Designing a nanobody against a Micrococcales deaminase domain

How can a binder cover nonpolar side chains that lie among acidic ones? That is the problem at this site on a CMP/dCMP-type deaminase domain-containing protein from Micrococcales, where a helix adjoins strands and loops. The structures and binding effects here are computed estimates, not measurements.

Target: MTHELLPSDAELIEAASALLSRVHDPSTVRVAAAARGVSGAVYLGVSLATPRVKVCAESSAVANAKIGGEEAITTIVSVGLGVDDVPHVINPCGVCRELIPKFGHDLRTLIDTGDGVVAAAAPVELLPMPWIRARSYED

Starting nanobody: DVQLVESGGGVVQPGGSLRLSCVASGYTSRYYIMGWYRQAPGKEREKVAHIFSSGSTNYADSAKGRFTISRDESKNTVYLQMNSLRPEDTAAYYCRAANLIRRVSYWGQGTLVTVSS

Numbering runs sequentially along each chain, without an antibody scheme. All replacements are in the binder, whose binding loops are CDR1, CDR2 and CDR3. Each variant is built on and compared with the incumbent, the best design so far.

Q: How would you characterise the impact of isoleucine 101 to phenylalanine on the bound state?

A: The modelled bound state is stabilised, and this variant becomes the incumbent. The CDR3 residue keeps its contact with target Leu5 and its backbone bond to Val118, while the ring also reaches the target's Asp9, Ala10 and Ile13. Covering more helix probably explains the gain.

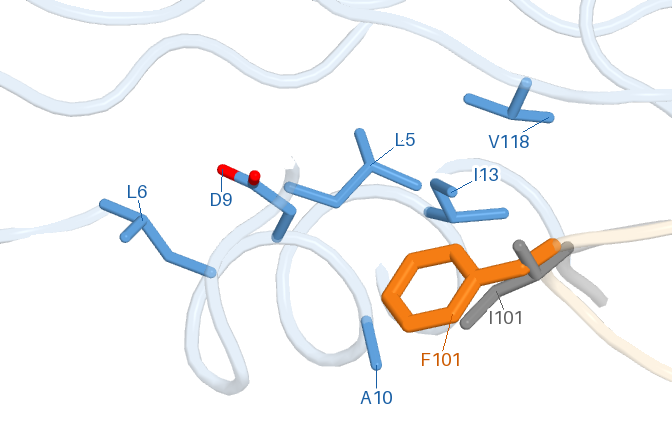
Isoleucine 101 to phenylalanine near target Leu5, Ile13 and Val118, with the old side chain gray, the new orange and the target blue. The close-ups each come from a single predicted structure, whose polar contacts are dashed; the description keeps to bonds found in a majority of the models.

Q: Is there any binding benefit from arginine 30 to lysine, serine 54 to glycine, asparagine 58 to threonine and leucine 100 to phenylalanine?

A: None; the set is a predicted liability. CDR1 position 30 leaves target Pro7, CDR2 position 58 loses its hydrogen bond to target Ser21, and CDR3 position 100 loses target Ala10. New CDR2 bonds to target Glu14 apparently cannot compensate.

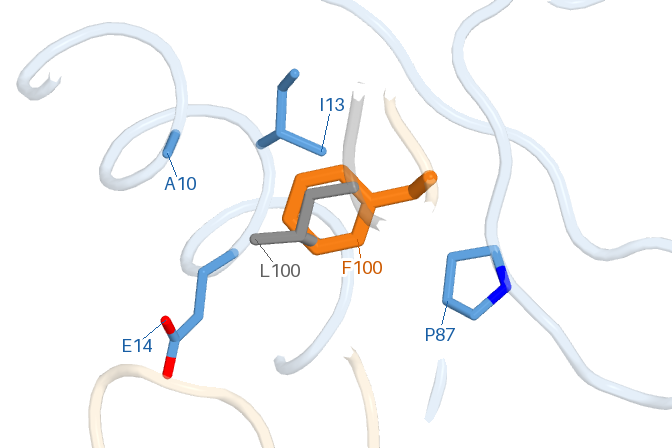
Leucine 100 to phenylalanine near target Ala10 and Ile13.

Q: Do arginine 30 to tryptophan, histidine 50 to arginine, asparagine 58 to tyrosine and arginine 96 to leucine weaken the interaction?

A: Yes, the predicted interaction weakens. In CDR2, Arg50 trades packing on target Val86 for hydrogen bonds, while Tyr58 cannot keep the bond to target Ser21. Trp30 loses target Pro7, and CDR3's Leu96 cannot pair with target Asp84, although the binder's Arg45 now does. No single cause is isolated.

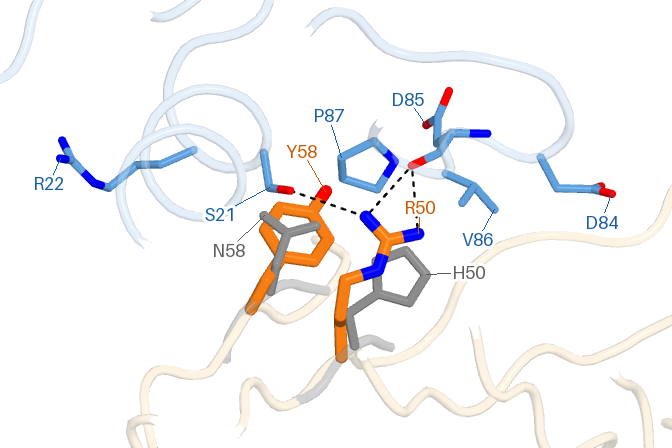
Histidine 50 to arginine and asparagine 58 to tyrosine near target Ser21, Asp85 and Val86.

Q: Describe the change in predicted affinity resulting from serine 53 to glycine, serine 54 to phenylalanine, asparagine 99 to serine and phenylalanine 101 to isoleucine.

A: Predicted affinity rises, and all four are carried forward. In CDR2, Phe54 adds packing on target Ala10, Glu11 and Glu14, while Gly53 keeps only its backbone bond to Glu14. CDR3's Ser99 makes no steady contact. Ile101 withdraws from the helix, but the binder's Tyr31, in CDR1, now meets target Leu5 and Ile13 and bonds to the Leu6 backbone, perhaps using the vacated space.

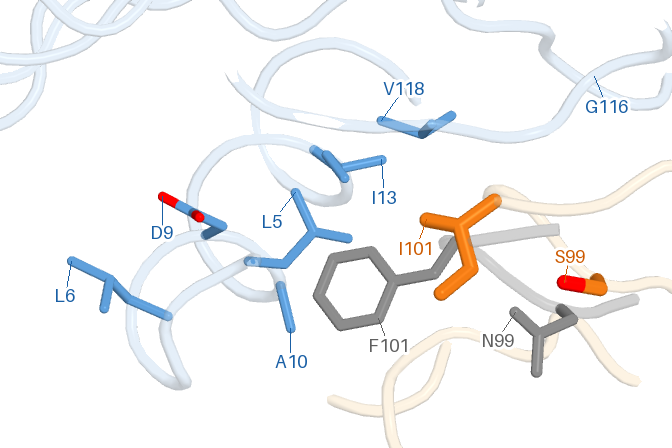
Phenylalanine 101 to isoleucine and asparagine 99 to serine near target Leu5, Ile13 and Val118.

Q: Are phenylalanine 52 to leucine, glycine 53 to glutamate, glycine 55 to tyrosine and arginine 96 to lysine likely to make the binder stickier?

A: No, it is predicted to be far less sticky, and no reliable bound arrangement emerges. The incumbent's Phe52 covers target Glu14, Ser17, Ala18 and Pro87, and both glycines offer backbone bonds to Glu14. Removing the ring and crowding this CDR2 turn could each hurt.

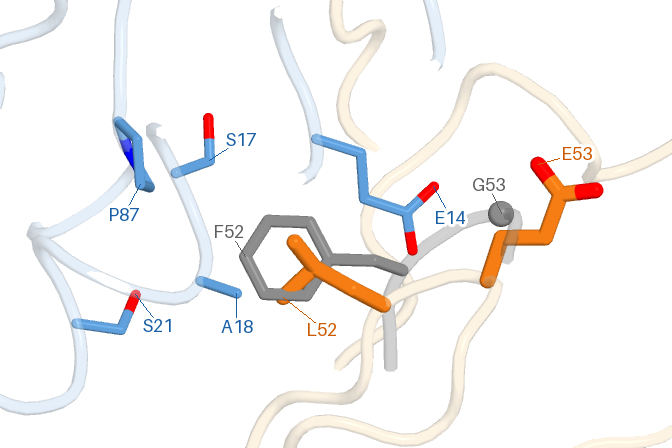
Phenylalanine 52 to leucine and glycine 53 to glutamate near target Glu14, Ser17 and Ala18.

Q: How would you characterise the impact of leucine 100 to glutamate on the bound state?

A: The modelled bound state is greatly destabilised. Leucine spans target Ile13 and Pro87; glutamate keeps Ile13 and bonds to target Ser17 but loses Pro87. That bond probably cannot repay the cost of placing a charge against nonpolar surface, near the target's acidic Glu14.

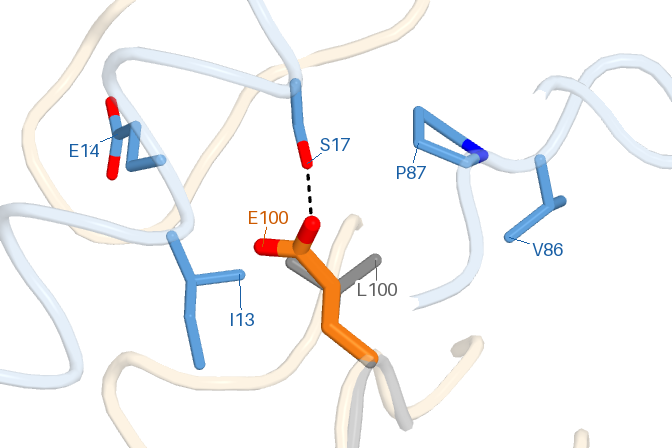
Leucine 100 to glutamate near target Ile13, Ser17 and Pro87.

Q: Is there any binding benefit from phenylalanine 54 to isoleucine, glycine 55 to asparagine, arginine 96 to lysine and leucine 100 to asparagine?

A: None; this is a large predicted liability, with no trustworthy placement of the binder. Polar Asn100 may suit target Ile13 and Pro87 poorly, but the other replacements could also disturb bonding to target Glu14 and Asp84.

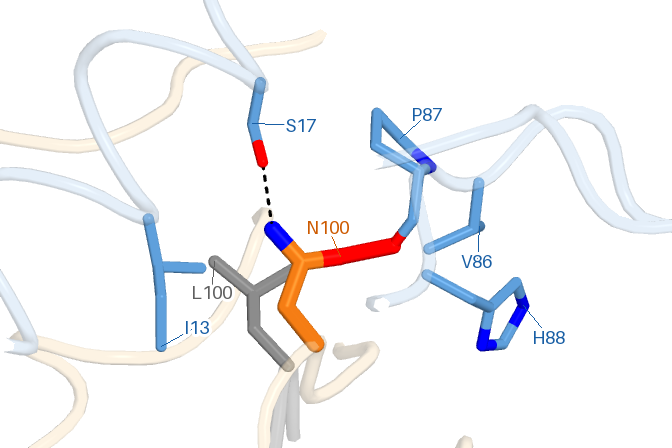
Leucine 100 to asparagine near target Ile13 and Pro87.

Q: Does glycine 53 to aspartate weaken the interaction?

A: Yes, the predicted interaction weakens. The backbone bond to target Glu14 survives, but the binder's nearby Ser56 loses its bonds and packing there. A second carboxylate plausibly repels Glu14 or distorts the turn that holds it.

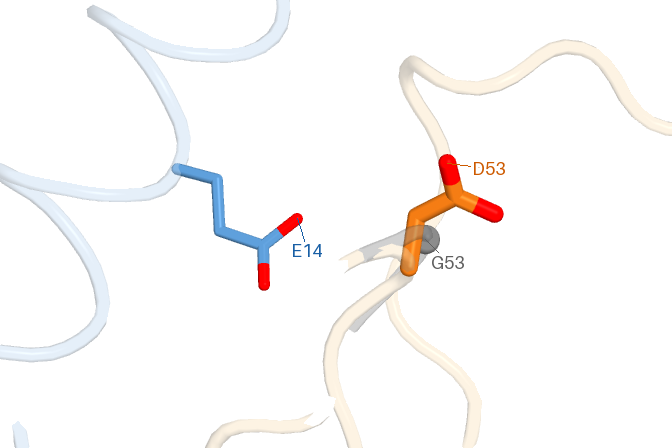
Glycine 53 to aspartate beside target Glu14.

Q: Describe the change in predicted affinity resulting from isoleucine 33 to leucine, methionine 34 to isoleucine, phenylalanine 54 to leucine and threonine 57 to isoleucine.

A: Predicted affinity rises, making this variant the incumbent. Leu54 keeps the ring's contacts with target Ala10, Glu11 and Glu14. CDR1 position 33 still only grazes target Val86 and Pro87, and positions 34 (CDR1) and 57 (CDR2) make no steady contact. The binder's Arg30 gains target Ala10, but contacts explain little here.

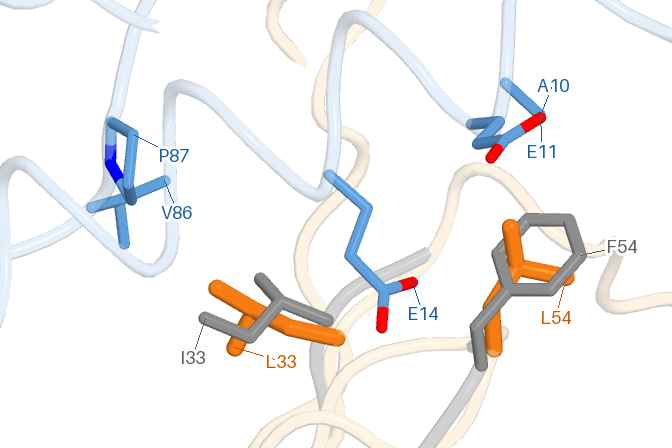
Phenylalanine 54 to leucine and isoleucine 33 to leucine near target Ala10, Glu14 and Pro87.

Q: Are threonine 28 to serine, leucine 33 to alanine, glycine 53 to serine and leucine 54 to aspartate likely to make the binder stickier?

A: No, it is expected to be far less sticky. The binder shifts: Asp54 leaves target Ala10, Glu11 and Glu14 for Ala18, and Ser53 no longer bonds to Glu14 through its backbone. In CDR1, Ser28 and Ala33 make no steady contact, and Tyr31 loses target Leu5 and Leu6. Repulsion between Asp54 and the target's glutamates is a plausible contributor.

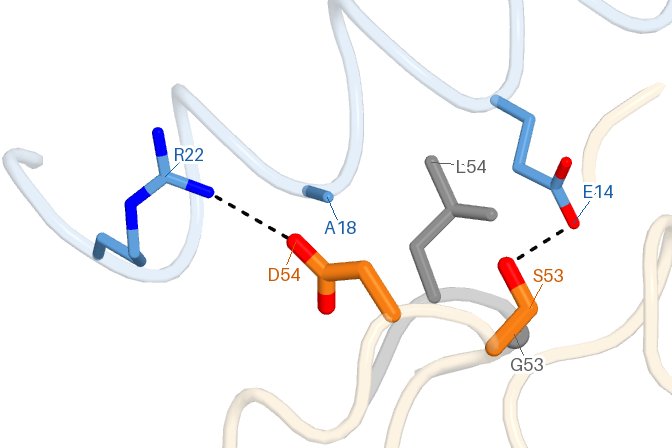
Leucine 54 to aspartate and glycine 53 to serine near target Glu14 and Ala18, with the old binder laid onto the new pose.

Q: How would you characterise the impact of isoleucine 101 to valine on the bound state?

A: The modelled bound state is essentially unaltered, so the incumbent stays. Valine preserves the packing on target Leu5 and Val118 and the backbone bond to Val118, suggesting that a smaller branched side chain suffices.

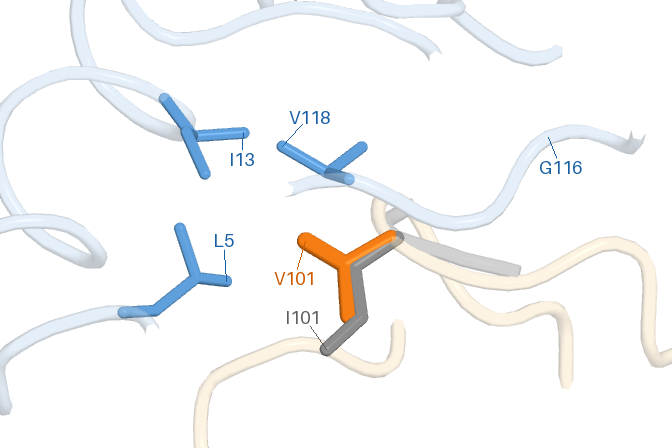
Isoleucine 101 to valine near target Leu5 and Val118.

Q: Is there any binding benefit from arginine 102 to lysine?

A: No benefit or harm is predicted, and arginine stays. Lysine adds contact with target Val117, but this CDR3 position bonds to target Gly116 through its backbone, which either residue can supply.

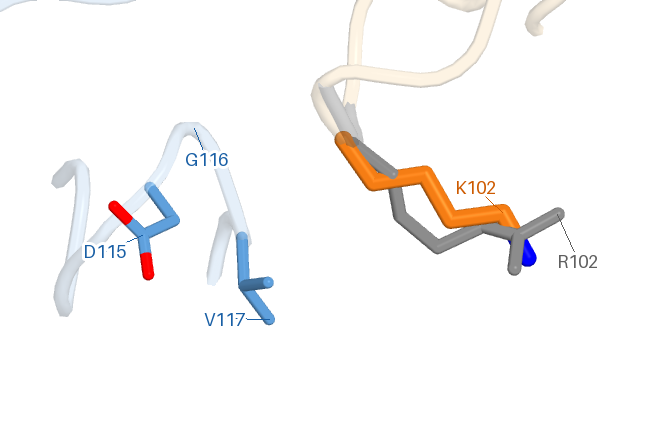
Arginine 102 to lysine near target Gly116 and Val117.

Q: Do tyrosine 31 to phenylalanine, histidine 50 to lysine, glycine 53 to asparagine and glycine 55 to serine weaken the interaction?

A: Yes, the predicted interaction weakens severely, leaving no dependable pose. Phe31 lacks the hydroxyl that presumably bonds to target Leu6, Lys50 replaces a ring resting on target Asp85, and both glycines beside target Glu14 acquire side chains. Their separate effects are unknown.

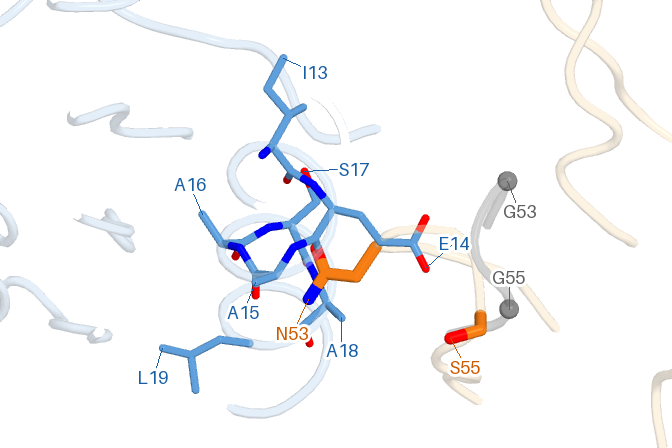
Glycine 53 to asparagine and glycine 55 to serine near target Glu14, with the variant laid onto the earlier design's pose.

Q: Describe the change in predicted affinity resulting from arginine 103 to serine.

A: Predicted affinity holds steady, and the incumbent remains. This CDR3 residue loses a salt bridge to target Asp112 and packing on His88, Asp115 and Gly116, retaining only a bond to the Asp115 backbone. Those lost contacts apparently contribute little.

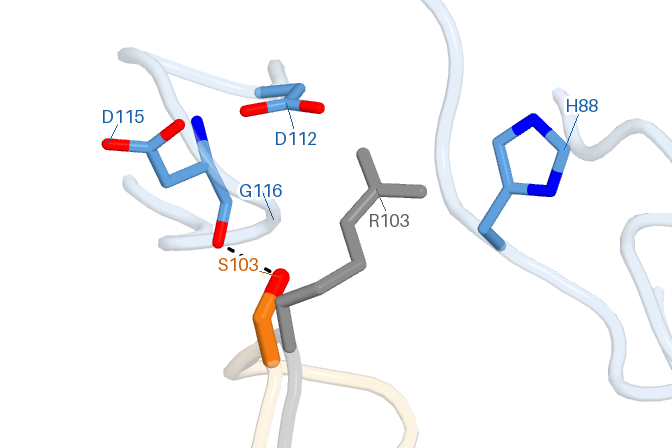
Arginine 103 to serine near target His88, Asp112 and Asp115.

Q: Are leucine 33 to isoleucine, leucine 54 to arginine, asparagine 58 to tyrosine and isoleucine 101 to threonine likely to make the binder stickier?

A: No, it is predicted to be much less sticky. Ile33 and Arg54 keep their predecessors' contacts, but Tyr58 loses the bond to target Ser21 and the more polar Thr101 loses target Leu5. The binder's Tyr37, Lys47 and His50 also release target Asp84 and Asp85, so the damage may be widespread.

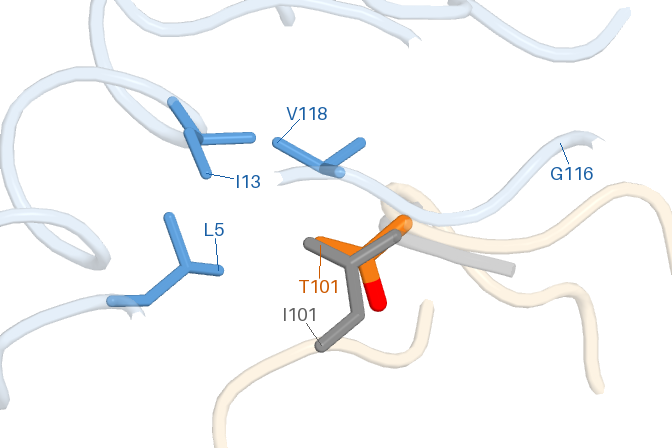
Isoleucine 101 to threonine near target Leu5 and Val118.

Q: How would you characterise the impact of arginine 96 to histidine on the bound state?

A: The modelled bound state is destabilised. Shorter and mostly neutral, histidine loses the salt bridge to target Asp84 and merely brushes Val86. The binder's His50, Phe52 and Asn58 also shed contacts, suggesting that the bridge steadies the wider interface.

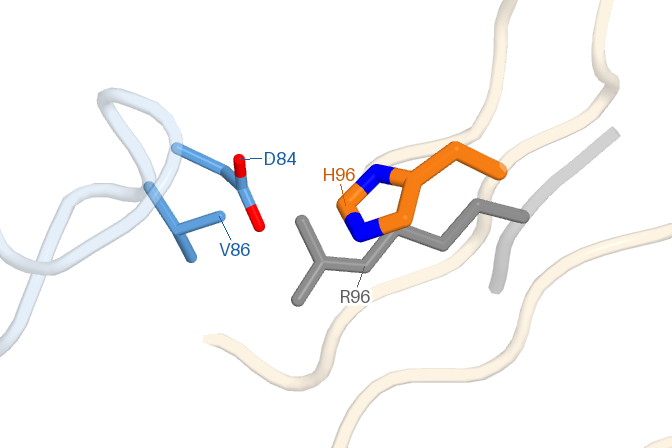
Arginine 96 to histidine near target Asp84 and Val86.

Q: Is there any binding benefit from tyrosine 31 to tryptophan, phenylalanine 52 to leucine, leucine 100 to phenylalanine and isoleucine 101 to leucine?

A: None; the combination is a large predicted liability. Trp31 gains target Asp9 but loses Ile13 and the Leu6 bond. Leu52 and Phe100 both lose target Pro87, and Leu101 stops packing on target Leu5 and Val118. All remain hydrophobic, so shape probably matters.

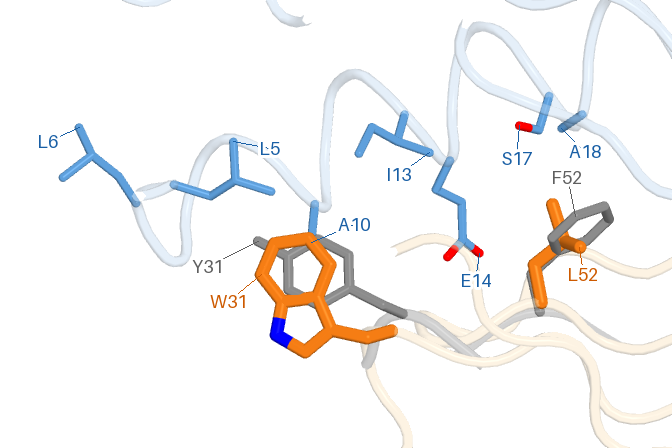
Tyrosine 31 to tryptophan and phenylalanine 52 to leucine near target Leu6, Ile13 and Glu14.

The best design overall carries Leu33, Ile34, Gly53, Leu54, Ile57 and Ser99. It is predicted to bind far better than the starting nanobody, with a confidently modelled interface.

Final nanobody: DVQLVESGGGVVQPGGSLRLSCVASGYTSRYYLIGWYRQAPGKEREKVAHIFGLGSINYADSAKGRFTISRDESKNTVYLQMNSLRPEDTAAYYCRAASLIRRVSYWGQGTLVTVSS

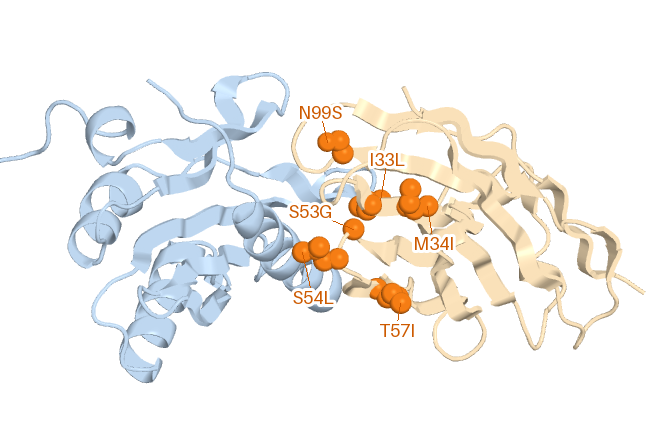
The final complex, with the target pale blue, the binder pale orange and side chains that differ from the start as orange spheres.

The predictions favor fitted nonpolar packing bordered by specific polar contacts. On the binder, that means leucine at 100 across target Ile13 and Pro87, and isoleucine or valine at 101 against target Leu5 and Val118. They favor holding target Glu14 with the backbone of binder positions 53 to 56, with glycine at 53 and leucine or phenylalanine at 54. Binder Arg96 is preferred opposite target Asp84. Binder Tyr31, Phe52, Gly55 and Asn58 look worth keeping, though they were only replaced in groups, while positions 102 and 103 tolerate lysine and serine respectively. The predictions argue against acidic side chains at binder positions 53 and 100, and probably 54, and against assuming that any hydrophobic residue can stand in for another.